# Reading a nanobody interface on arsenate reductase

The starting design is a 126-residue nanobody, modelled with all three CDR loops against arsenate reductase from a Saprospirales bacterium.

Target: MNKIFYLSTCDTCKRILKEVQPNESIDLQDIKKLHITAAELDAIHEMVGGSYEDLMNKRARIYKLEGLKEKCLTEDNIKGWILKEYSMLKRPLAIIDGEVFTGNSKVTVADLKAKLSK

Starting nanobody: QVQLQESGGGLVQAGGSLRLSCAASGNTGDIKNMGWYRQAPGKERELVASITSRGKTNYADSVKGRFTISRDNAKNTVYLQMNSLKPEDTAVYYCAAATEVGVSKSGLSERSVAYWGQGTQVTVSS

Co-folded model of the target and the binder:
Amino acid sequence: MNKIFYLSTCDTCKRILKEVQPNESIDLQDIKKLHITAAELDAIHEMVGGSYEDLMNKRARIYKLEGLKEKCLTEDNIKGWILKEYSMLKRPLAIIDGEVFTGNSKVTVADLKAKLSK
Amino acid sequence: QVQLQESGGGLVQAGGSLRLSCAASGNTGDIKNMGWYRQAPGKERELVASITSRGKTNYADSVKGRFTISRDNAKNTVYLQMNSLKPEDTAVYYCAAATEVGVSKSGLSERSVAYWGQGTQVTVSS
Repeated sequence: MNKIFYLSTCDTCKRILKEVQPNESIDLQDIKKLHITAAELDAIHEMVGGSYEDLMNKRARIYKLEGLKEKCLTEDNIKGWILKEYSMLKRPLAIIDGEVFTGNSKVTVADLKAKLSK
Repeated sequence: QVQLQESGGGLVQAGGSLRLSCAASGNTGDIKNMGWYRQAPGKERELVASITSRGKTNYADSVKGRFTISRDNAKNTVYLQMNSLKPEDTAVYYCAAATEVGVSKSGLSERSVAYWGQGTQVTVSS
């Protein structure tokens, strides 16, 4: 799987994609048009080796509205939220040659750019 | 802030064993991946072993079968059991912790490390 999940209405995602310059072999998937599947999310979770929470966008409006910070969410609950609400997926989310790059930090963007340049 | 405190380094004869410990203190709730790097004189720092919050491990080829990383999340401590030590294992060993999973290749890239320990010397005599 050589893919980047992004959100086309997110200026930060668009800026990062311009900076890292993925070539045509990388599948760019707009999560507003076609959200991540359960199978894809499970595969990424296994690669990361952590919690589904590591793949959750805690800045999403629904995260605040549902009071999710104050709840003790199970792994199944977190997975359910991400699959139900595309805005809850942390993005950009890149999977390149079995390596996972999540979020928009300078370190993550630099590492993704370096990975894509090889 | 997180502080990493290493212990267990020292001098050992070839074929011997050492167990390194690294205790994390401070705001440890955000720690995700932890691991050990080492740097021998005149060489680049290299990943020795890493472990994710769910216990998924990764090892450098040079230490596979001889070193074991483990983690006690309740104590915020990571361990490196080093068996069958060789003179080429001589290095300063650094505990490392990441607070993001934005780079999740082998669980701990050097660039993603947020906190480093001070280093502990391991010297393996022939």

Numbering runs sequentially along each chain and follows no antibody scheme. In CDR1, Lys32 forms a salt bridge with target Asp54. CDR2 lies against the target's Gly49–Gly50 loop. CDR3 hydrogen-bonds to the backbone of the target strand running from Glu99 to Thr102, then reaches the helix that carries target Asp111.

All structures and effects here come from a prediction model, and real binding may differ. Each step changes the running best nanobody, and changes carry forward only where stated.

## Contacts across the three loops

The first step is K56Y+S104Y. Lys56 in CDR2 hydrogen-bonds to the backbone of target Glu46, while Ser104 in CDR3 rests against target Val48 and Val100, bonding to the latter's backbone. Predicted affinity falls sharply. The model cannot place this variant reliably. Either bulky ring might crowd the interface, but the pair does not separate their effects.

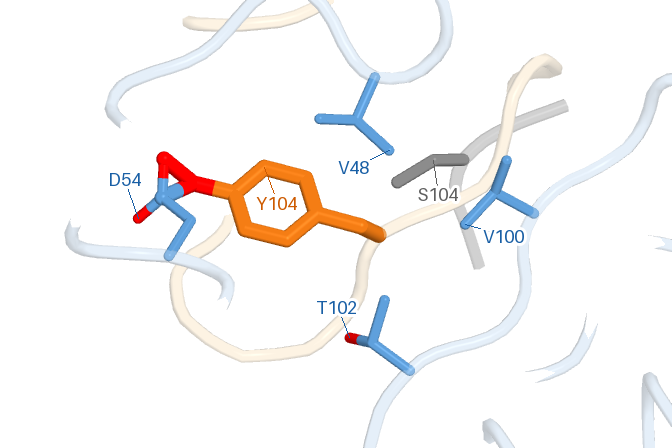
S104Y near target Val48, Asp54, Val100 and Thr102, with the old side chain gray, the new one orange and target residues blue. The close-ups each come from a single predicted structure, whose polar contacts are dashed; the discussion ignores those that don't recur across predictions.

K32R+S53H alters the lysine paired with target Asp54 and a CDR2 serine that grazes target Gly49, Gly50 and Ser51. The pair is predicted to be harmful, and the pose becomes uncertain. Arginine keeps the charge with a different shape, and histidine needs more room than serine, so either could disturb the fit.

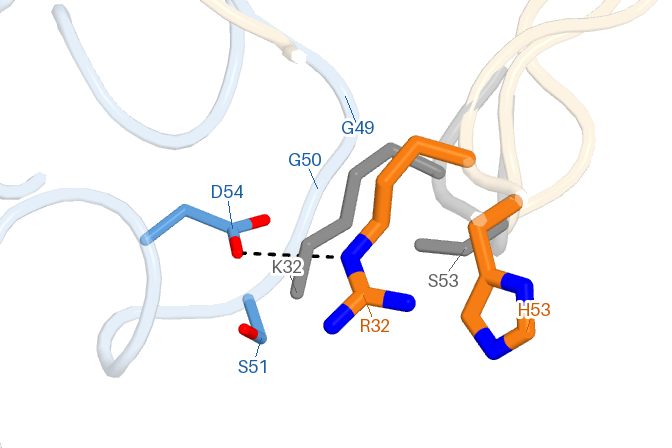
S53H and K32R with target Gly49, Gly50, Ser51 and Asp54.

S109T adds a methyl group to a CDR3 serine that only brushes target Asp111. Predicted binding is essentially unchanged, so the starting design stays. Threonine makes the same faint contact, while backbone hydrogen bonds elsewhere in CDR3 rearrange to no net benefit.

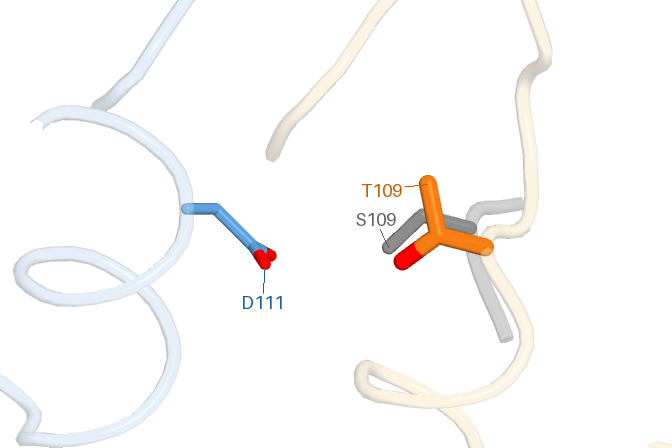
S109T beside target Asp111.

T52Y replaces a CDR2 threonine that sits against target Gly49 and hydrogen-bonds to its backbone. This variant is predicted to bind far more weakly. No dependable pose emerges. Glycine lets a partner approach the main chain closely, and tyrosine is probably too long to bond from where threonine does.

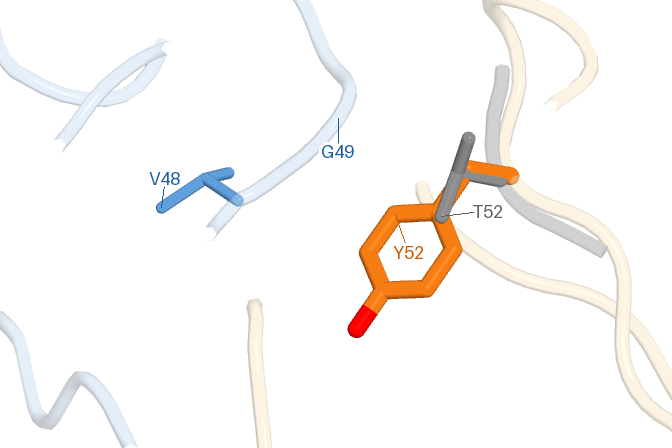
T52Y laid onto the earlier design's pose, with target Val48 and Gly49.

## CDR3 along the target strand

S104Y+S112R changes two CDR3 serines: Ser104, against target Val48 and Val100, and Ser112, just within reach of target Val107. Predicted affinity increases, and this becomes the running best. Tyr104 lies against target Glu99 and Phe101, while Arg112 hydrogen-bonds to target Thr108 and forms a salt bridge with Asp111. Added surface and charge pairing may both contribute. Tyr104 is evidently acceptable here, so the first step's loss may stem from K56Y or from lacking Arg112.

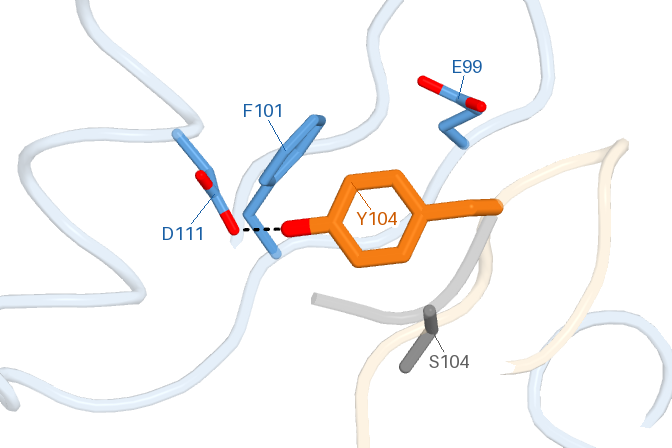
S104Y with target Glu99, Phe101 and Asp111, the old binder laid onto the new pose.

In S53A+V103N, Ser53 has only its light touch on the target's glycine loop. Val103 in CDR3 contacts target Met47, Val48 and Val100, with a backbone hydrogen bond to Val100. Predicted binding is improved, and both changes carry forward. Ala53 makes no lasting contact, Asn103 bonds to the backbone of target Gly98, and the binder's Tyr104 gains a backbone bond to target Met47. An amide may suit this exposed main chain better than valine, though Ala53 could also matter.

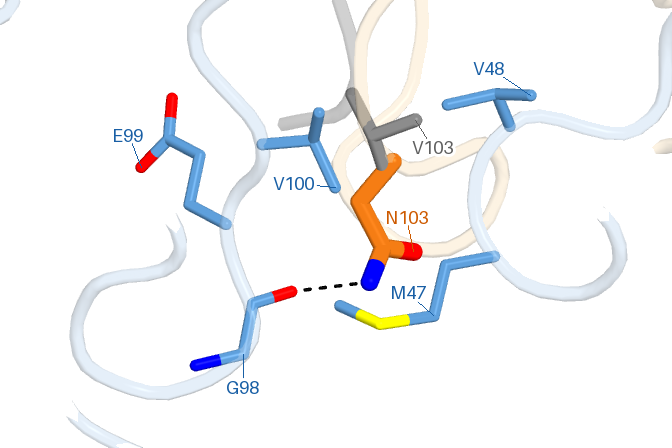
V103N among target Met47, Val48, Gly98, Glu99 and Val100.

## CDR2 and the middle of CDR3

R54Y replaces the CDR2 arginine lying across target Gly49 and Gly50. The change is predicted to be very harmful, and the model finds no convincing placement. A flexible, positive side chain probably suits this loop, close to acidic target Glu46, better than a rigid ring.

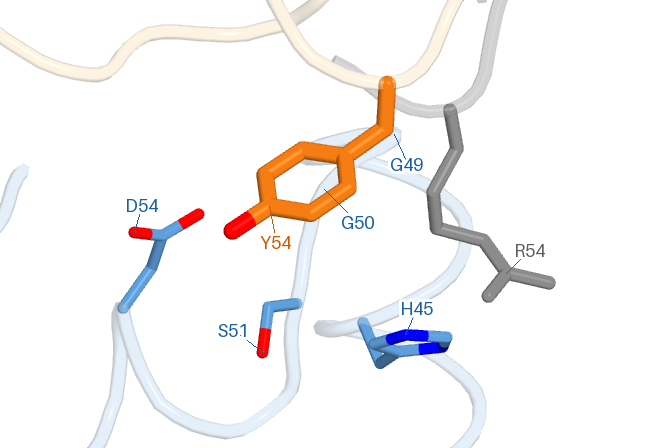
R54Y with target His45, Gly49, Gly50, Ser51 and Asp54.

N103V+Y104S restores two starting residues. Asn103 touches target Met47 and bonds to Gly98, and Tyr104 shares a backbone bond with target Met47. Predicted affinity decreases greatly. Val103 regains its backbone bond to target Val100 and Ser104 touches target Glu99, but both of the other bonds disappear. Because Ala53 and Arg112 remain, the result suggests that positions 103 and 104, taken together, matter a great deal.

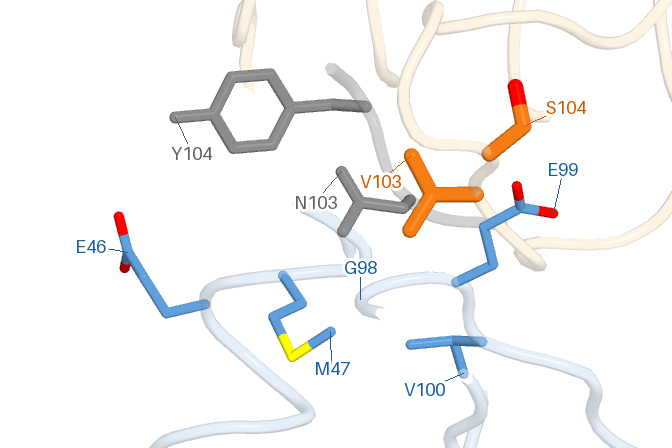
N103V and Y104S with target Glu46, Met47, Gly98, Glu99 and Val100.

K56R+V101A involves Lys56, now resting on target Gly49, and CDR3's Val101, which contacts target Val48 and Asp54. The variant is predicted to bind more weakly. Arg56 gains a salt bridge and a backbone hydrogen bond with target Glu46, but Ala101 no longer reaches target Val48. The lost hydrophobic contact may outweigh the new charge pair, although neither change is tested alone.

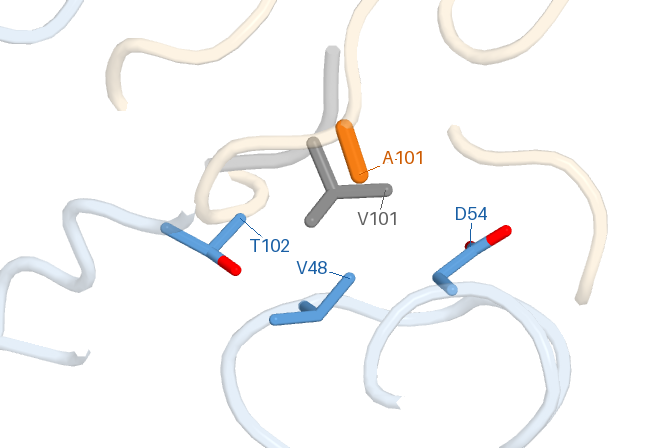
V101A with target Val48, Asp54 and Thr102.

## CDR3 between the strand and the Asp111 helix

S109T is tried on the current running best, where Ser109 has no persistent contact with the target. Predicted binding is reduced. Threonine makes no steady contact either, so the contacts do not explain the loss.

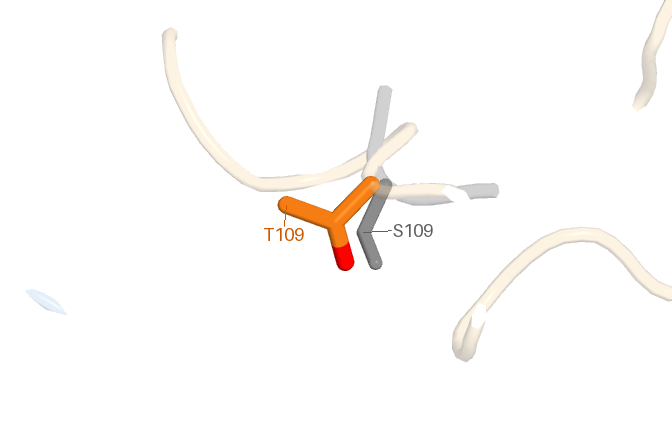
S109T, with no target residue close enough to be drawn.

N103L+R112S replaces the asparagine touching target Met47 and Gly98 and the arginine paired with target Asp111. Predicted affinity falls steeply, and the binder's position is no longer well defined. Leucine has no hydrogen-bonding side chain and serine has no charge, so two polar anchors probably go at once.

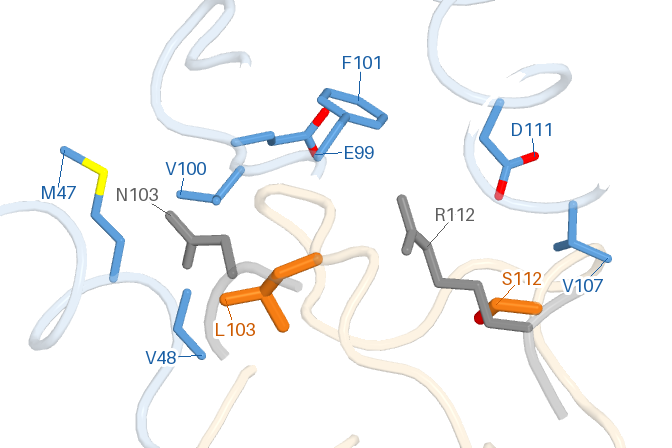
N103L and R112S with target Met47, Val48, Glu99, Val100, Phe101, Val107 and Asp111.

Y104F+R111S removes the hydroxyl from Tyr104, whose backbone bonds to target Met47, and shortens the binder's Arg111, which forms a salt bridge with target Asp111. The pair is predicted to be harmless but brings no clear gain, so it is not kept. Phe104 retains the backbone bond and touches target Gly49, while Ser111 hydrogen-bonds to target Asp111. The hydroxyl and this salt bridge seem dispensable, perhaps because Arg112 still supplies a positive charge.

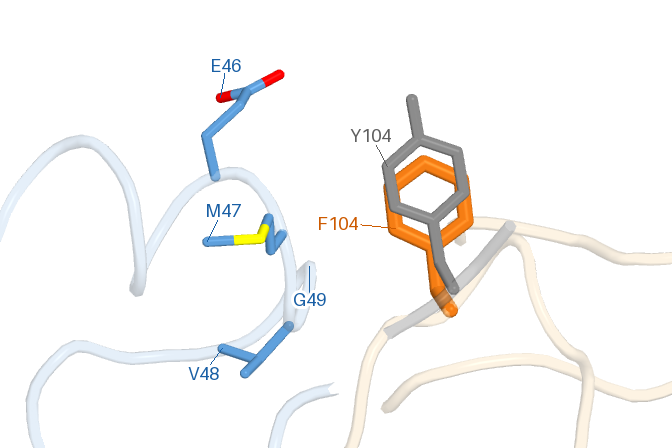
Y104F with target Glu46, Met47, Val48 and Gly49.

S106G removes the side chain of a CDR3 serine that just skims target Glu99. Predicted affinity rises substantially, giving a new running best. Gly106 itself makes no steady contact. However, the binder's Asn103 gains hydrogen bonds to the backbone of target Met47 and Val100, and its Arg54 forms a salt bridge with target Glu46, while Tyr104 loses its backbone bond to target Met47. Glycine allows backbone angles that other residues resist, which may let the loop settle into a better fit.

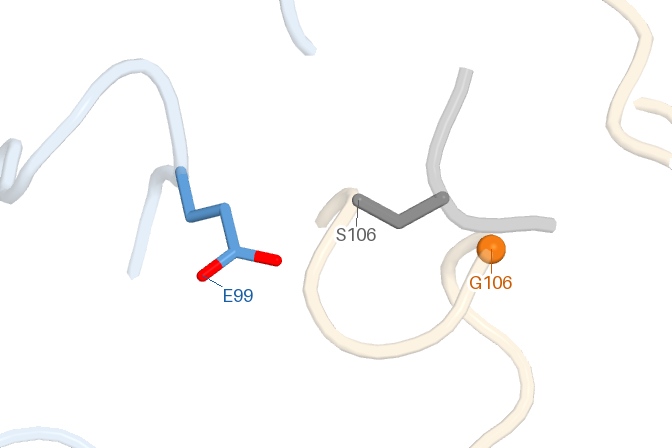
S106G near target Glu99.

R111F+R112P replaces both CDR3 arginines paired with target Asp111. Arg111 also lies against target Val107 and Ala110, and Arg112 touches target Val107 and bonds to Thr108. Predicted binding is severely reduced, with no trustworthy pose. Neither replacement can pair with the aspartate, and proline may also distort the loop.

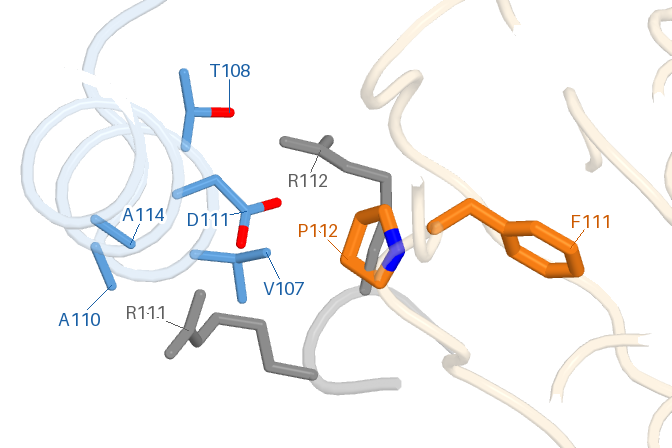
R111F and R112P laid onto the earlier design's pose, with target Val107, Thr108, Ala110, Asp111 and Ala114.

S109T is applied with Gly106 in place, where Ser109 now hydrogen-bonds to target Asp111. Predicted binding is about the same, and serine stays. Threonine keeps the bond and adds some contact with the aspartate, but its methyl group seems to offer no advantage in any background tried.

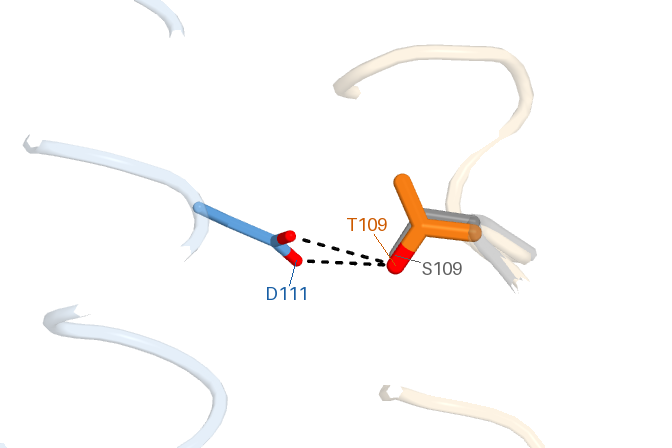
S109T against target Asp111.

## What this target wants

The best design overall carries S53A+V103N+S104Y+S106G+S112R. It has a confidently modelled interface and is predicted to bind much more tightly than the starting nanobody.

Final nanobody: QVQLQESGGGLVQAGGSLRLSCAASGNTGDIKNMGWYRQAPGKERELVASITARGKTNYADSVKGRFTISRDNAKNTVYLQMNSLKPEDTAVYYCAAATEVGNYKGGLSERRVAYWGQGTQVTVSS

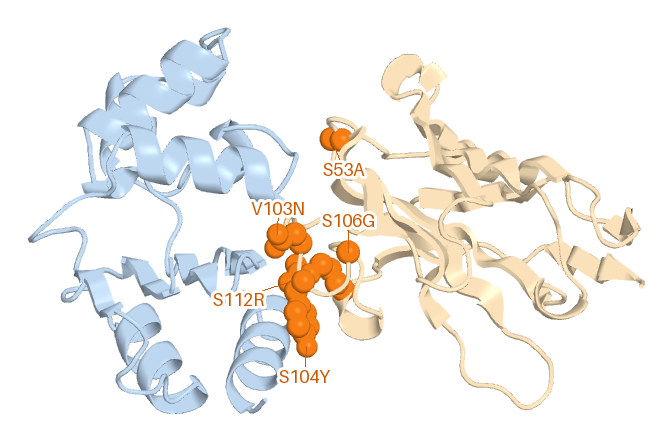
The final complex, with the target pale blue, the binder pale orange and side chains that differ from the start as orange spheres.

At the target's Gly49–Gly50 loop, the predictions favor a compact hydrogen-bonding residue at binder position 52 and arginine at 54, within reach of target Glu46. Tyrosine at either position is strongly disfavored. Near target Asp54, they support keeping the binder's Lys32 and Val101, though each is changed only as part of a pair.

Along the target strand, the predictions favor asparagine at binder position 103, bonding to the backbone of target Met47, Gly98 and Val100. Beside it they favor an aromatic ring at 104, where the final tyrosine contacts target Phe101, Asp111 and Lys115. Glycine at binder position 106 gives the clearest predicted gain from a single change, probably by reshaping the loop.

At target Asp111, the predictions favor positive charge from binder position 112, with a polar partner at 111 and serine sufficient at 109. They argue against replacing both arginines with nonpolar residues, and against giving up Asn103 together with either Tyr104 or Arg112.